# Mutating an antibody Fv against a Paenibacillus DUF3892 protein

The target was a DUF3892 domain-containing protein from Paenibacillus: MDANRVIAVRVGPPETAEHHITHFKMESRAEMTQYEMIVYVQATPKTYYTYAGEKKTYLEIGRTVERVPYVRTHSDSTPDNNLLNLPRF

The starting Fv, numbered sequentially along each chain, was: VH: QVQLVQSGAEVKKPGSSVKVSCKASGGSSRNSIDHWVRQAPGQGLEWMGGILPFFGKADYNQRFKGRVTITADESTSTAYMELSSLRSEDTAVYYCARVEYSPDPDVLKVYWGQGTLVTVSS VL: DIVMTQTPLSLSVTPGQPASISCRSSQSLEAILDLNYLHWYLQKPGQSPQLLIYFASKRESGVPDRFSGSGSGTDFTLKISRVEAEDVGVYYCMQSLGMRWTFGQGTKLEIK

Predicted starting complex, target first:
Amino acid sequence: MDANRVIAVRVGPPETAEHHITHFKMESRAEMTQYEMIVYVQATPKTYYTYAGEKKTYLEIGRTVERVPYVRTHSDSTPDNNLLNLPRF
Amino acid sequence: QVQLVQSGAEVKKPGSSVKVSCKASGGSSRNSIDHWVRQAPGQGLEWMGGILPFFGKADYNQRFKGRVTITADESTSTAYMELSSLRSEDTAVYYCARVEYSPDPDVLKVYWGQGTLVTVSS
Amino acid sequence: DIVMTQTPLSLSVTPGQPASISCRSSQSLEAILDLNYLHWYLQKPGQSPQLLIYFASKRESGVPDRFSGSGSGTDFTLKISRVEAEDVGVYYCMQSLGMRWTFGQGTKLEIK
Repeated sequence: MDANRVIAVRVGPPETAEHHITHFKMESRAEMTQYEMIVYVQATPKTYYTYAGEKKTYLEIGRTVERVPYVRTHSDSTPDNNLLNLPRF
Repeated sequence: QVQLVQSGAEVKKPGSSVKVSCKASGGSSRNSIDHWVRQAPGQGLEWMGGILPFFGKADYNQRFKGRVTITADESTSTAYMELSSLRSEDTAVYYCARVEYSPDPDVLKVYWGQGTLVTVSS
Repeated sequence: DIVMTQTPLSLSVTPGQPASISCRSSQSLEAILDLNYLHWYLQKPGQSPQLLIYFASKRESGVPDRFSGSGSGTDFTLKISRVEAEDVGVYYCMQSLGMRWTFGQGTKLEIK
């Protein structure tokens, strides 16, 4: 059971973007708030991840236009919202 | 203001174990990582391991091969490092350090304990 | 593990003269938001390590402006524009990618 793998998300309204995610469920069963995940992603880069299909994708920090930080997955040139495609819990 | 206060110096015999405590006052464990670093006389700094104290998740320097156990007790705001099967080369000052993170990536807060001398001698 | 290599391992400096310490990592330390997870510490005799510079170039509160850090990726430099007597001690670079820390060997700075 991997404490570093995100397997599900809880999303708040309007539920259309990754910065609306409020909580993350880890494979280890731990729940993390967006705030906690931001802290740990910053502290230990290239540690927390999810799968998009078979592709392991690390979490990173983005900012809204208002410069509010949030957790996202990196995508080359196409936004794919990998976190929003995870199951809800 | 966060302060880290470590337990006092110890003299141990080879083959025994030592457990050093590090009590945090102030701050929050939910956004921190606690690290343990040692320094043998006249030598450099050597990382031993670290723990996410709120979650109890630890990671270790492979050089110690399971001789080190790092734990945290949230109820007392105290982290512990236990080193077993002591040898004379384990004589060192043992430091705890806490890094507190925030959502602002430009901010880093680091606090160090005063160090604990552990002497291993016959 | 990421290996950190410091040069020189010792410096003897006349007060008022500049000093420069180099640190090289075996892997790039650049990560989140283009920050370099490289930090500089000073350990004065008999004291715990003291943070001087974090994220390669950011000066910790209370650190004099004669200390500066630069570099990115794998090559980093700590500079002291004018060495003073209180600057004596051992300087360490340290990487903090992930939970694991790695220190350089240290550079002992002495006044002469």

Every structure and binding outcome here was predicted by computation, and none was measured.

1. Heavy R30K with light Y37F was predicted to be damaging relative to the starting design, which remained the parent. One mutation kept a positive charge in CDR-H1, and the other removed a hydroxyl from CDR-L1. Neither Fv could be placed reliably on the target, so contacts offered no explanation.

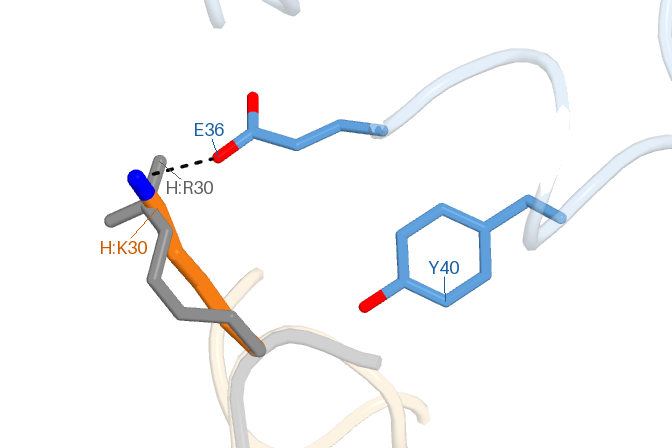
Heavy R30K is shown with target E36 and Y40, with the old side chain gray, the new one orange and target residues blue. Here and below, any dashes link polar atoms that lie close in one sampled model; the text counts only contacts that most of the models share.

2. Light I32V with light M99S was predicted to make little difference, and the parent was kept. With these smaller side chains in CDR-L1 and CDR-L3, the Fv still lacked a well-defined position on the target.

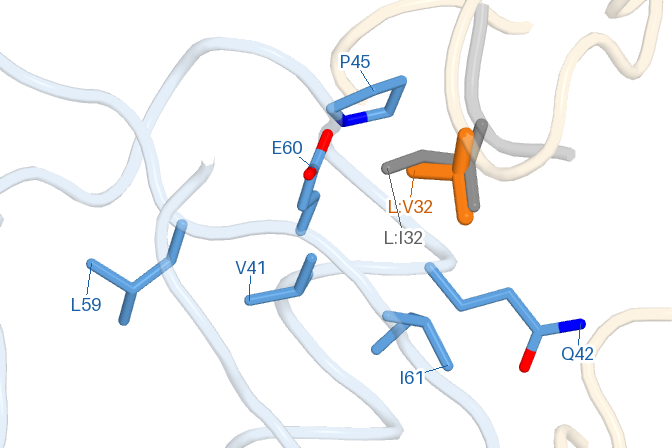
Light I32V is shown with target V41, Q42, P45, L59, E60 and I61.

3. Light M99I was predicted to stabilize the complex, and this variant became the parent. The Fv now adopted a credible pose, with the CDR-L3 isoleucine grazing T44 in a target loop. So slight a contact explained little, though a stiffer, branched side chain may have helped shape CDR-L3.

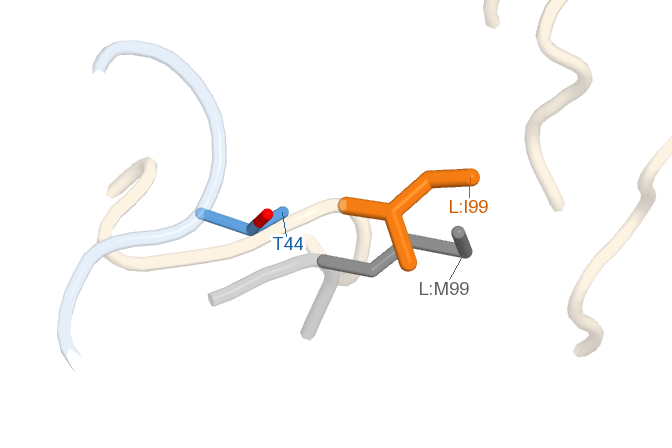
Light M99I is shown with target T44.

4. Heavy L52I with light W101L was predicted to be tolerated, without gain, and was not kept. Either isomer at heavy 52, in CDR-H2, rested against Y40 on the target helix. Neither residue at light 101, in CDR-L3, held a steady target contact, which may explain why the large ring was dispensable.

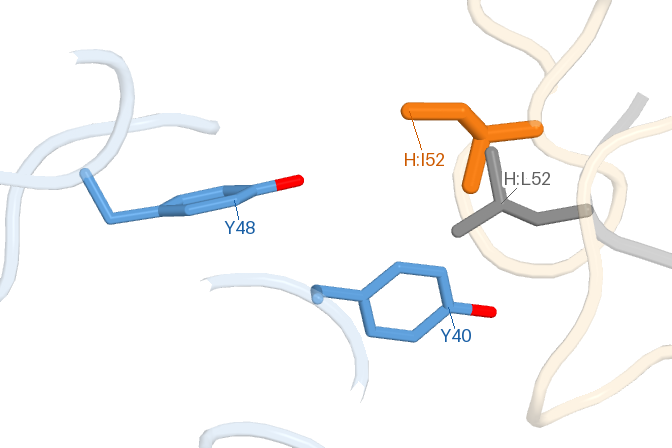
Heavy L52I is shown with target Y40 and Y48.

5. Heavy P103L with light S96N left predicted stability about the same, so the parent stayed. In CDR-H3, leucine traded proline's contact with target Y35 for I38 and P69. The CDR-L3 asparagine brushed target P45 as well as A43. Heavy N31 gained a hydrogen bond to target Y35 and heavy I33 met target A43, but heavy F55 lost target M32. Gains and losses may have cancelled.

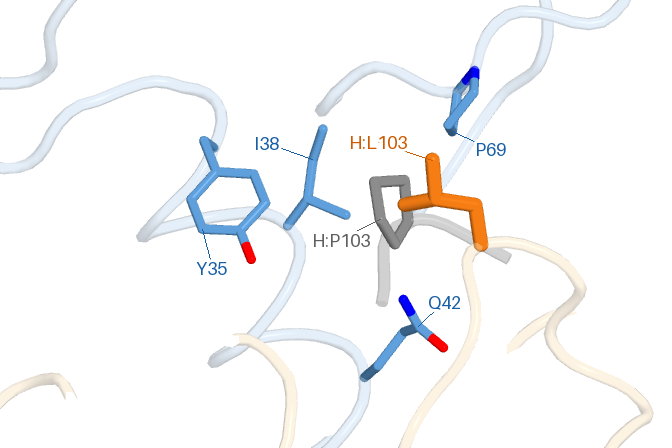
Heavy P103L is shown with target Y35, I38, Q42 and P69.

6. Heavy D104S with light I99L was predicted to destabilize the complex and was dropped. In the parent, these CDR3 residues only skimmed target Q42 and T44, respectively, yet the variant had no dependable pose. Either the lost charge or the shifted branch point could have disturbed a loop.

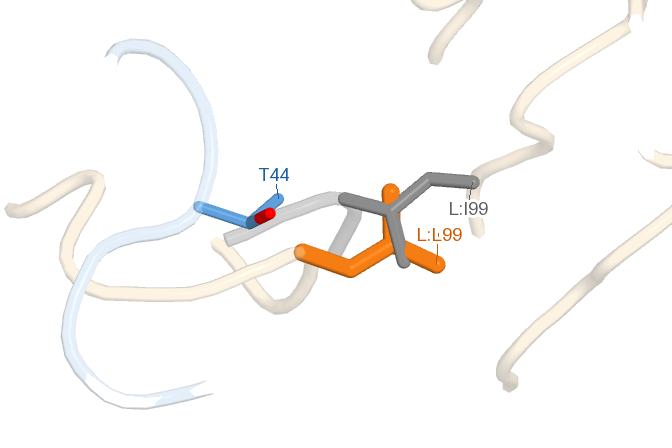
Light I99L is shown with target T44.

7. Heavy N31V with heavy Y101I was predicted to be damaging, and the parent stood. Heavy N31 in CDR-H1 had lightly contacted target Y35 and V39, while heavy Y101 in CDR-H3 had leaned on target A43. With branched aliphatic residues at both sites, the pose became uncertain, and neither mutation could be blamed alone.

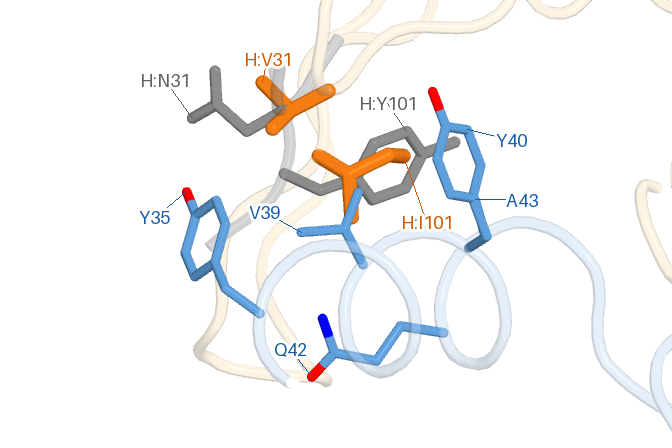
Heavy Y101I and N31V are shown with target Y35, V39, Y40, Q42 and A43.

8. Heavy P103L with light I32D was predicted to destabilize the complex and was discarded. Heavy P103 had lain against target Y35, and light I32 against target P45 and I61, but the variant could not be placed reliably. Since heavy P103L was tolerated in variant 5, the likelier cause was a charged aspartate facing a nonpolar patch.

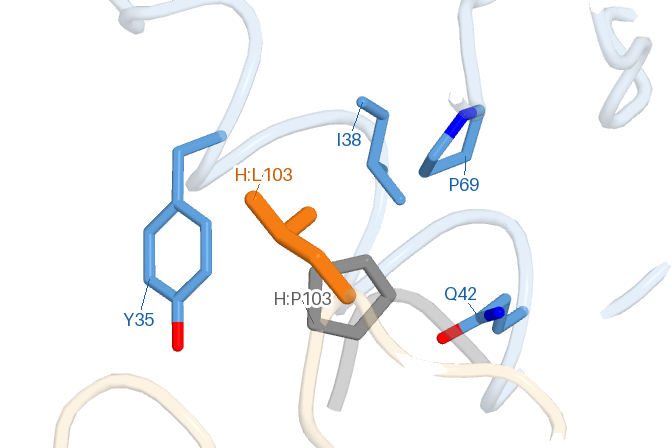
Heavy P103L is shown with target Y35, I38, Q42 and P69.

9. Heavy L52I with heavy K57T was predicted to be advantageous, and both CDR-H2 mutations passed into the parent. Isoleucine preserved the contact with target Y40, while threonine gave up lysine's faint contacts with target A3 and N4. Heavy L52I had been part of a neutral pair, so removing the long, charged lysine may have mattered more, though no variant isolated it.

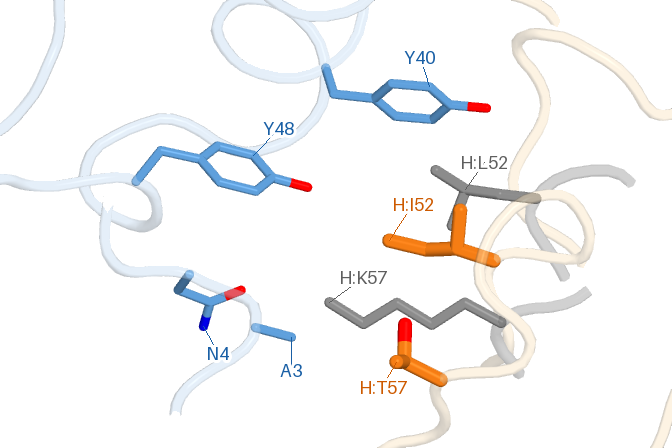
Heavy L52I and K57T are shown with target A3, N4, Y40 and Y48.

10. Heavy Y101F was predicted to destabilize the complex severely, and the parent was retained. Tyrosine had contacted target A43, whereas phenylalanine also reached V39 and Y40 on the same helix. Chemically, only a hydroxyl was lost, and no hydrogen bond from it to the target had been seen. The contacts did not explain this large setback.

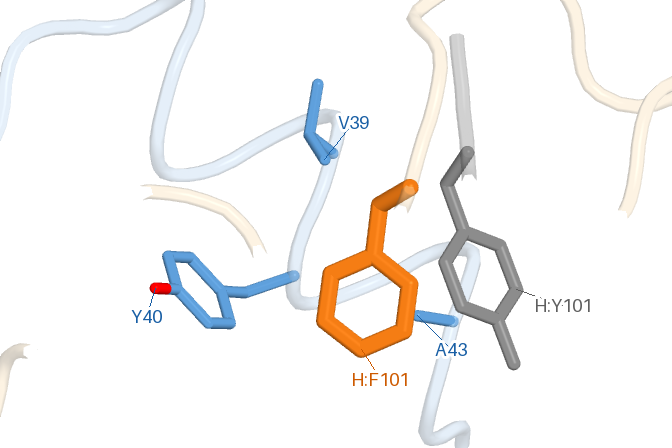
Heavy Y101F is shown with target V39, Y40 and A43.

11. Heavy S32I with heavy Y101V was predicted to be tolerated but did not displace the parent. Valine met target V39, Y40 and A43, just as phenylalanine had, and heavy I32 turned a glancing contact with target Y40 into a backbone hydrogen bond. Heavy I33, F55 and T57 gained contacts with target Y40, E36 and A3, respectively, while heavy N31 lost target V39. The tyrosine hydroxyl thus seemed dispensable here, although the CDR-H1 mutation may have offset a cost.

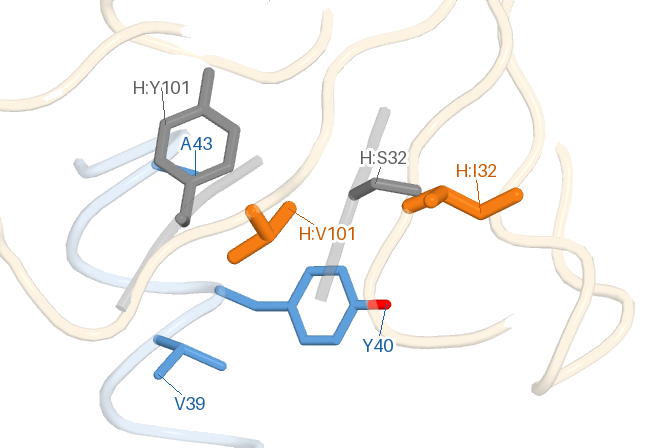
Heavy Y101V and S32I are shown with target V39, Y40 and A43.

12. Heavy F54I with heavy P103L was predicted to stabilize the complex, giving a new parent. In CDR-H2, isoleucine kept target Y40 but released E36, which heavy F55 picked up. Leucine retained target Y35 and the backbone hydrogen bond to Q42 while adding I38. Target Y40 also gained a backbone hydrogen bond with heavy S32 and a contact with heavy I33. The aliphatic pair may have fitted the helix better, but their contributions could not be separated.

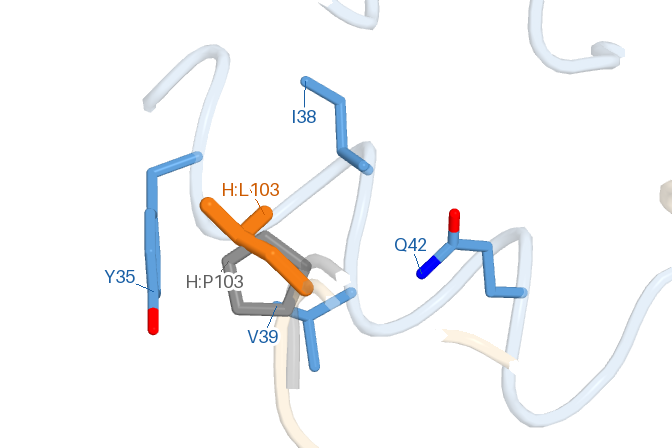
Heavy P103L is shown with target Y35, I38, V39 and Q42.

13. Heavy I54V with heavy T57L was predicted to be damaging and was set aside. Leucine sat more firmly against target A3, and heavy Y101 gained target V39. However, the shorter valine only grazed target Y40 and E36, and heavy F55 lost E36. Looser packing around the target tyrosine plausibly outweighed the gains.

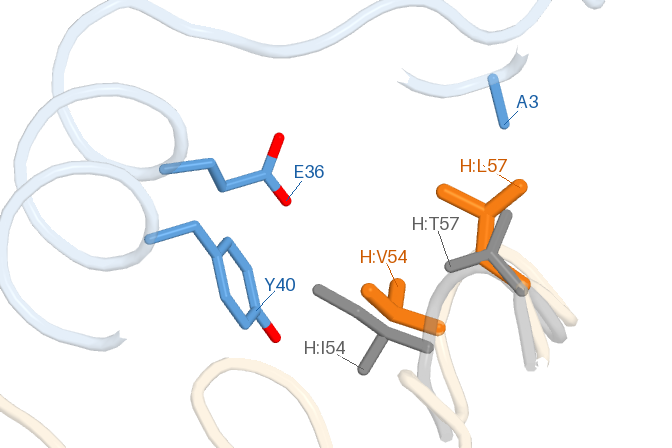
Heavy T57L and I54V are shown with target A3, E36 and Y40.

14. For heavy S29G with heavy F55L, the prediction was neutral, leaving the parent in place. Glycine in CDR-H1 lost a marginal contact with target Y40, and leucine in CDR-H2 kept target M32 but not E36 or Y40. New contacts from heavy I54 to target E36 and heavy Y101 to target V39 may have compensated.

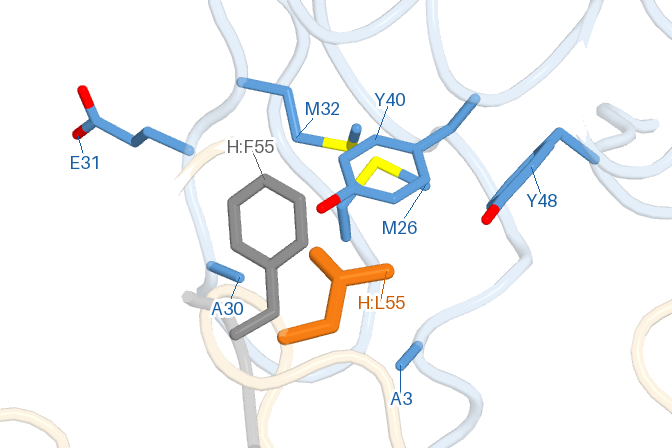
Heavy F55L is shown with target A3, M26, A30, E31, M32, Y40 and Y48.

15. Heavy I54Y was predicted to destabilize the complex, so isoleucine stayed. Tyrosine lost the contact with target Y40 and scarcely reached E36. Heavy F55 and P105 lost target E36 and Q42, respectively, although light Y37 gained Q42. A bulky ring probably fitted poorly here, consistent with the improvement when phenylalanine was replaced in variant 12.

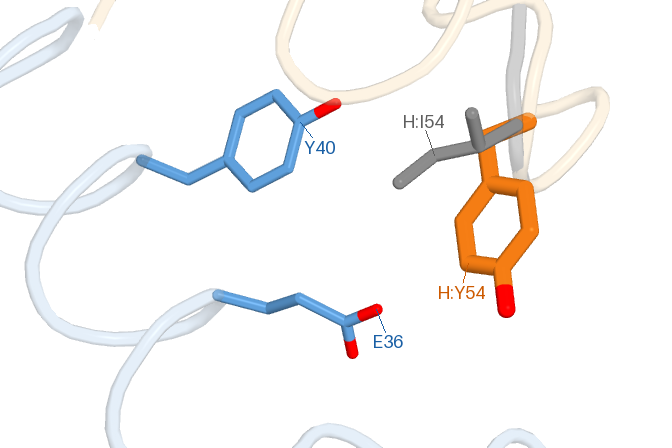
Heavy I54Y is shown with target E36 and Y40.

16. Heavy A58T with light L97F was predicted to be advantageous, and both were kept. Heavy 58, in CDR-H2, had no lasting target contact before or after. In CDR-L3, phenylalanine held leucine's contact with target P45 and extended to K46, while light I32 lost P45. An aromatic face suits proline and the hydrocarbon stem of lysine, which may explain the gain, though an indirect effect of threonine remained possible.

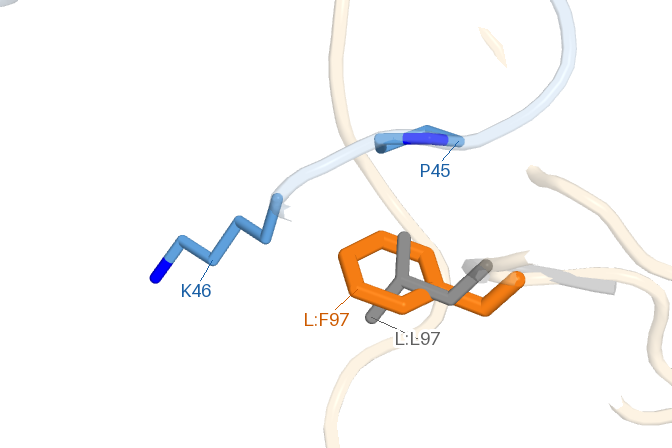
Light L97F is shown with target P45 and K46.

The best design overall was variant 16: VH: QVQLVQSGAEVKKPGSSVKVSCKASGGSSRNSIDHWVRQAPGQGLEWMGGIIPIFGTTDYNQRFKGRVTITADESTSTAYMELSSLRSEDTAVYYCARVEYSLDPDVLKVYWGQGTLVTVSS VL: DIVMTQTPLSLSVTPGQPASISCRSSQSLEAILDLNYLHWYLQKPGQSPQLLIYFASKRESGVPDRFSGSGSGTDFTLKISRVEAEDVGVYYCMQSFGIRWTFGQGTKLEIK

It carried heavy L52I, F54I, K57T, A58T and P103L, with light L97F and M99I. Its complex was predicted to be far more stable than that of the starting design, with moderate confidence in the modelled interface.

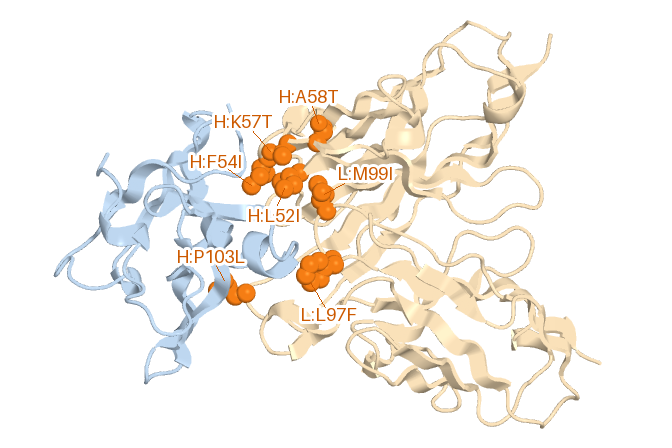
The whole final complex is shown with the target pale blue, the binder pale orange and side chains that differ from the start as orange spheres.

The predictions favored largely nonpolar coverage of the target helix from Y35 to A43 and the loop after it. Target Y40 was surrounded by heavy I33, I52, I54 and F55. Isoleucine appeared to suit heavy 54 best, while leucine was tolerated at heavy 52 and 55. Along the helix, the favored design placed an aliphatic heavy L103 against target Y35 and I38, and heavy Y101 against target A43. It covered target P45 with aromatic light Y37 and F97, and kept isoleucine at light 32 and 99.

Polar contacts completed the modelled interface. Heavy R30 formed a salt bridge with target E36, and heavy N31 hydrogen-bonded to target Y35. Hydrogen bonds involving backbone atoms linked heavy R30 and S32 to target Y40, and heavy S102, heavy L103 and light Y37 to target Q42.

The predictions argued most directly against phenylalanine at heavy 101 and tyrosine at heavy 54. Paired mutations also cast doubt on aspartate at light 32 and valine at heavy 54. Neither a conservative substitution nor added contacts guaranteed a better predicted complex.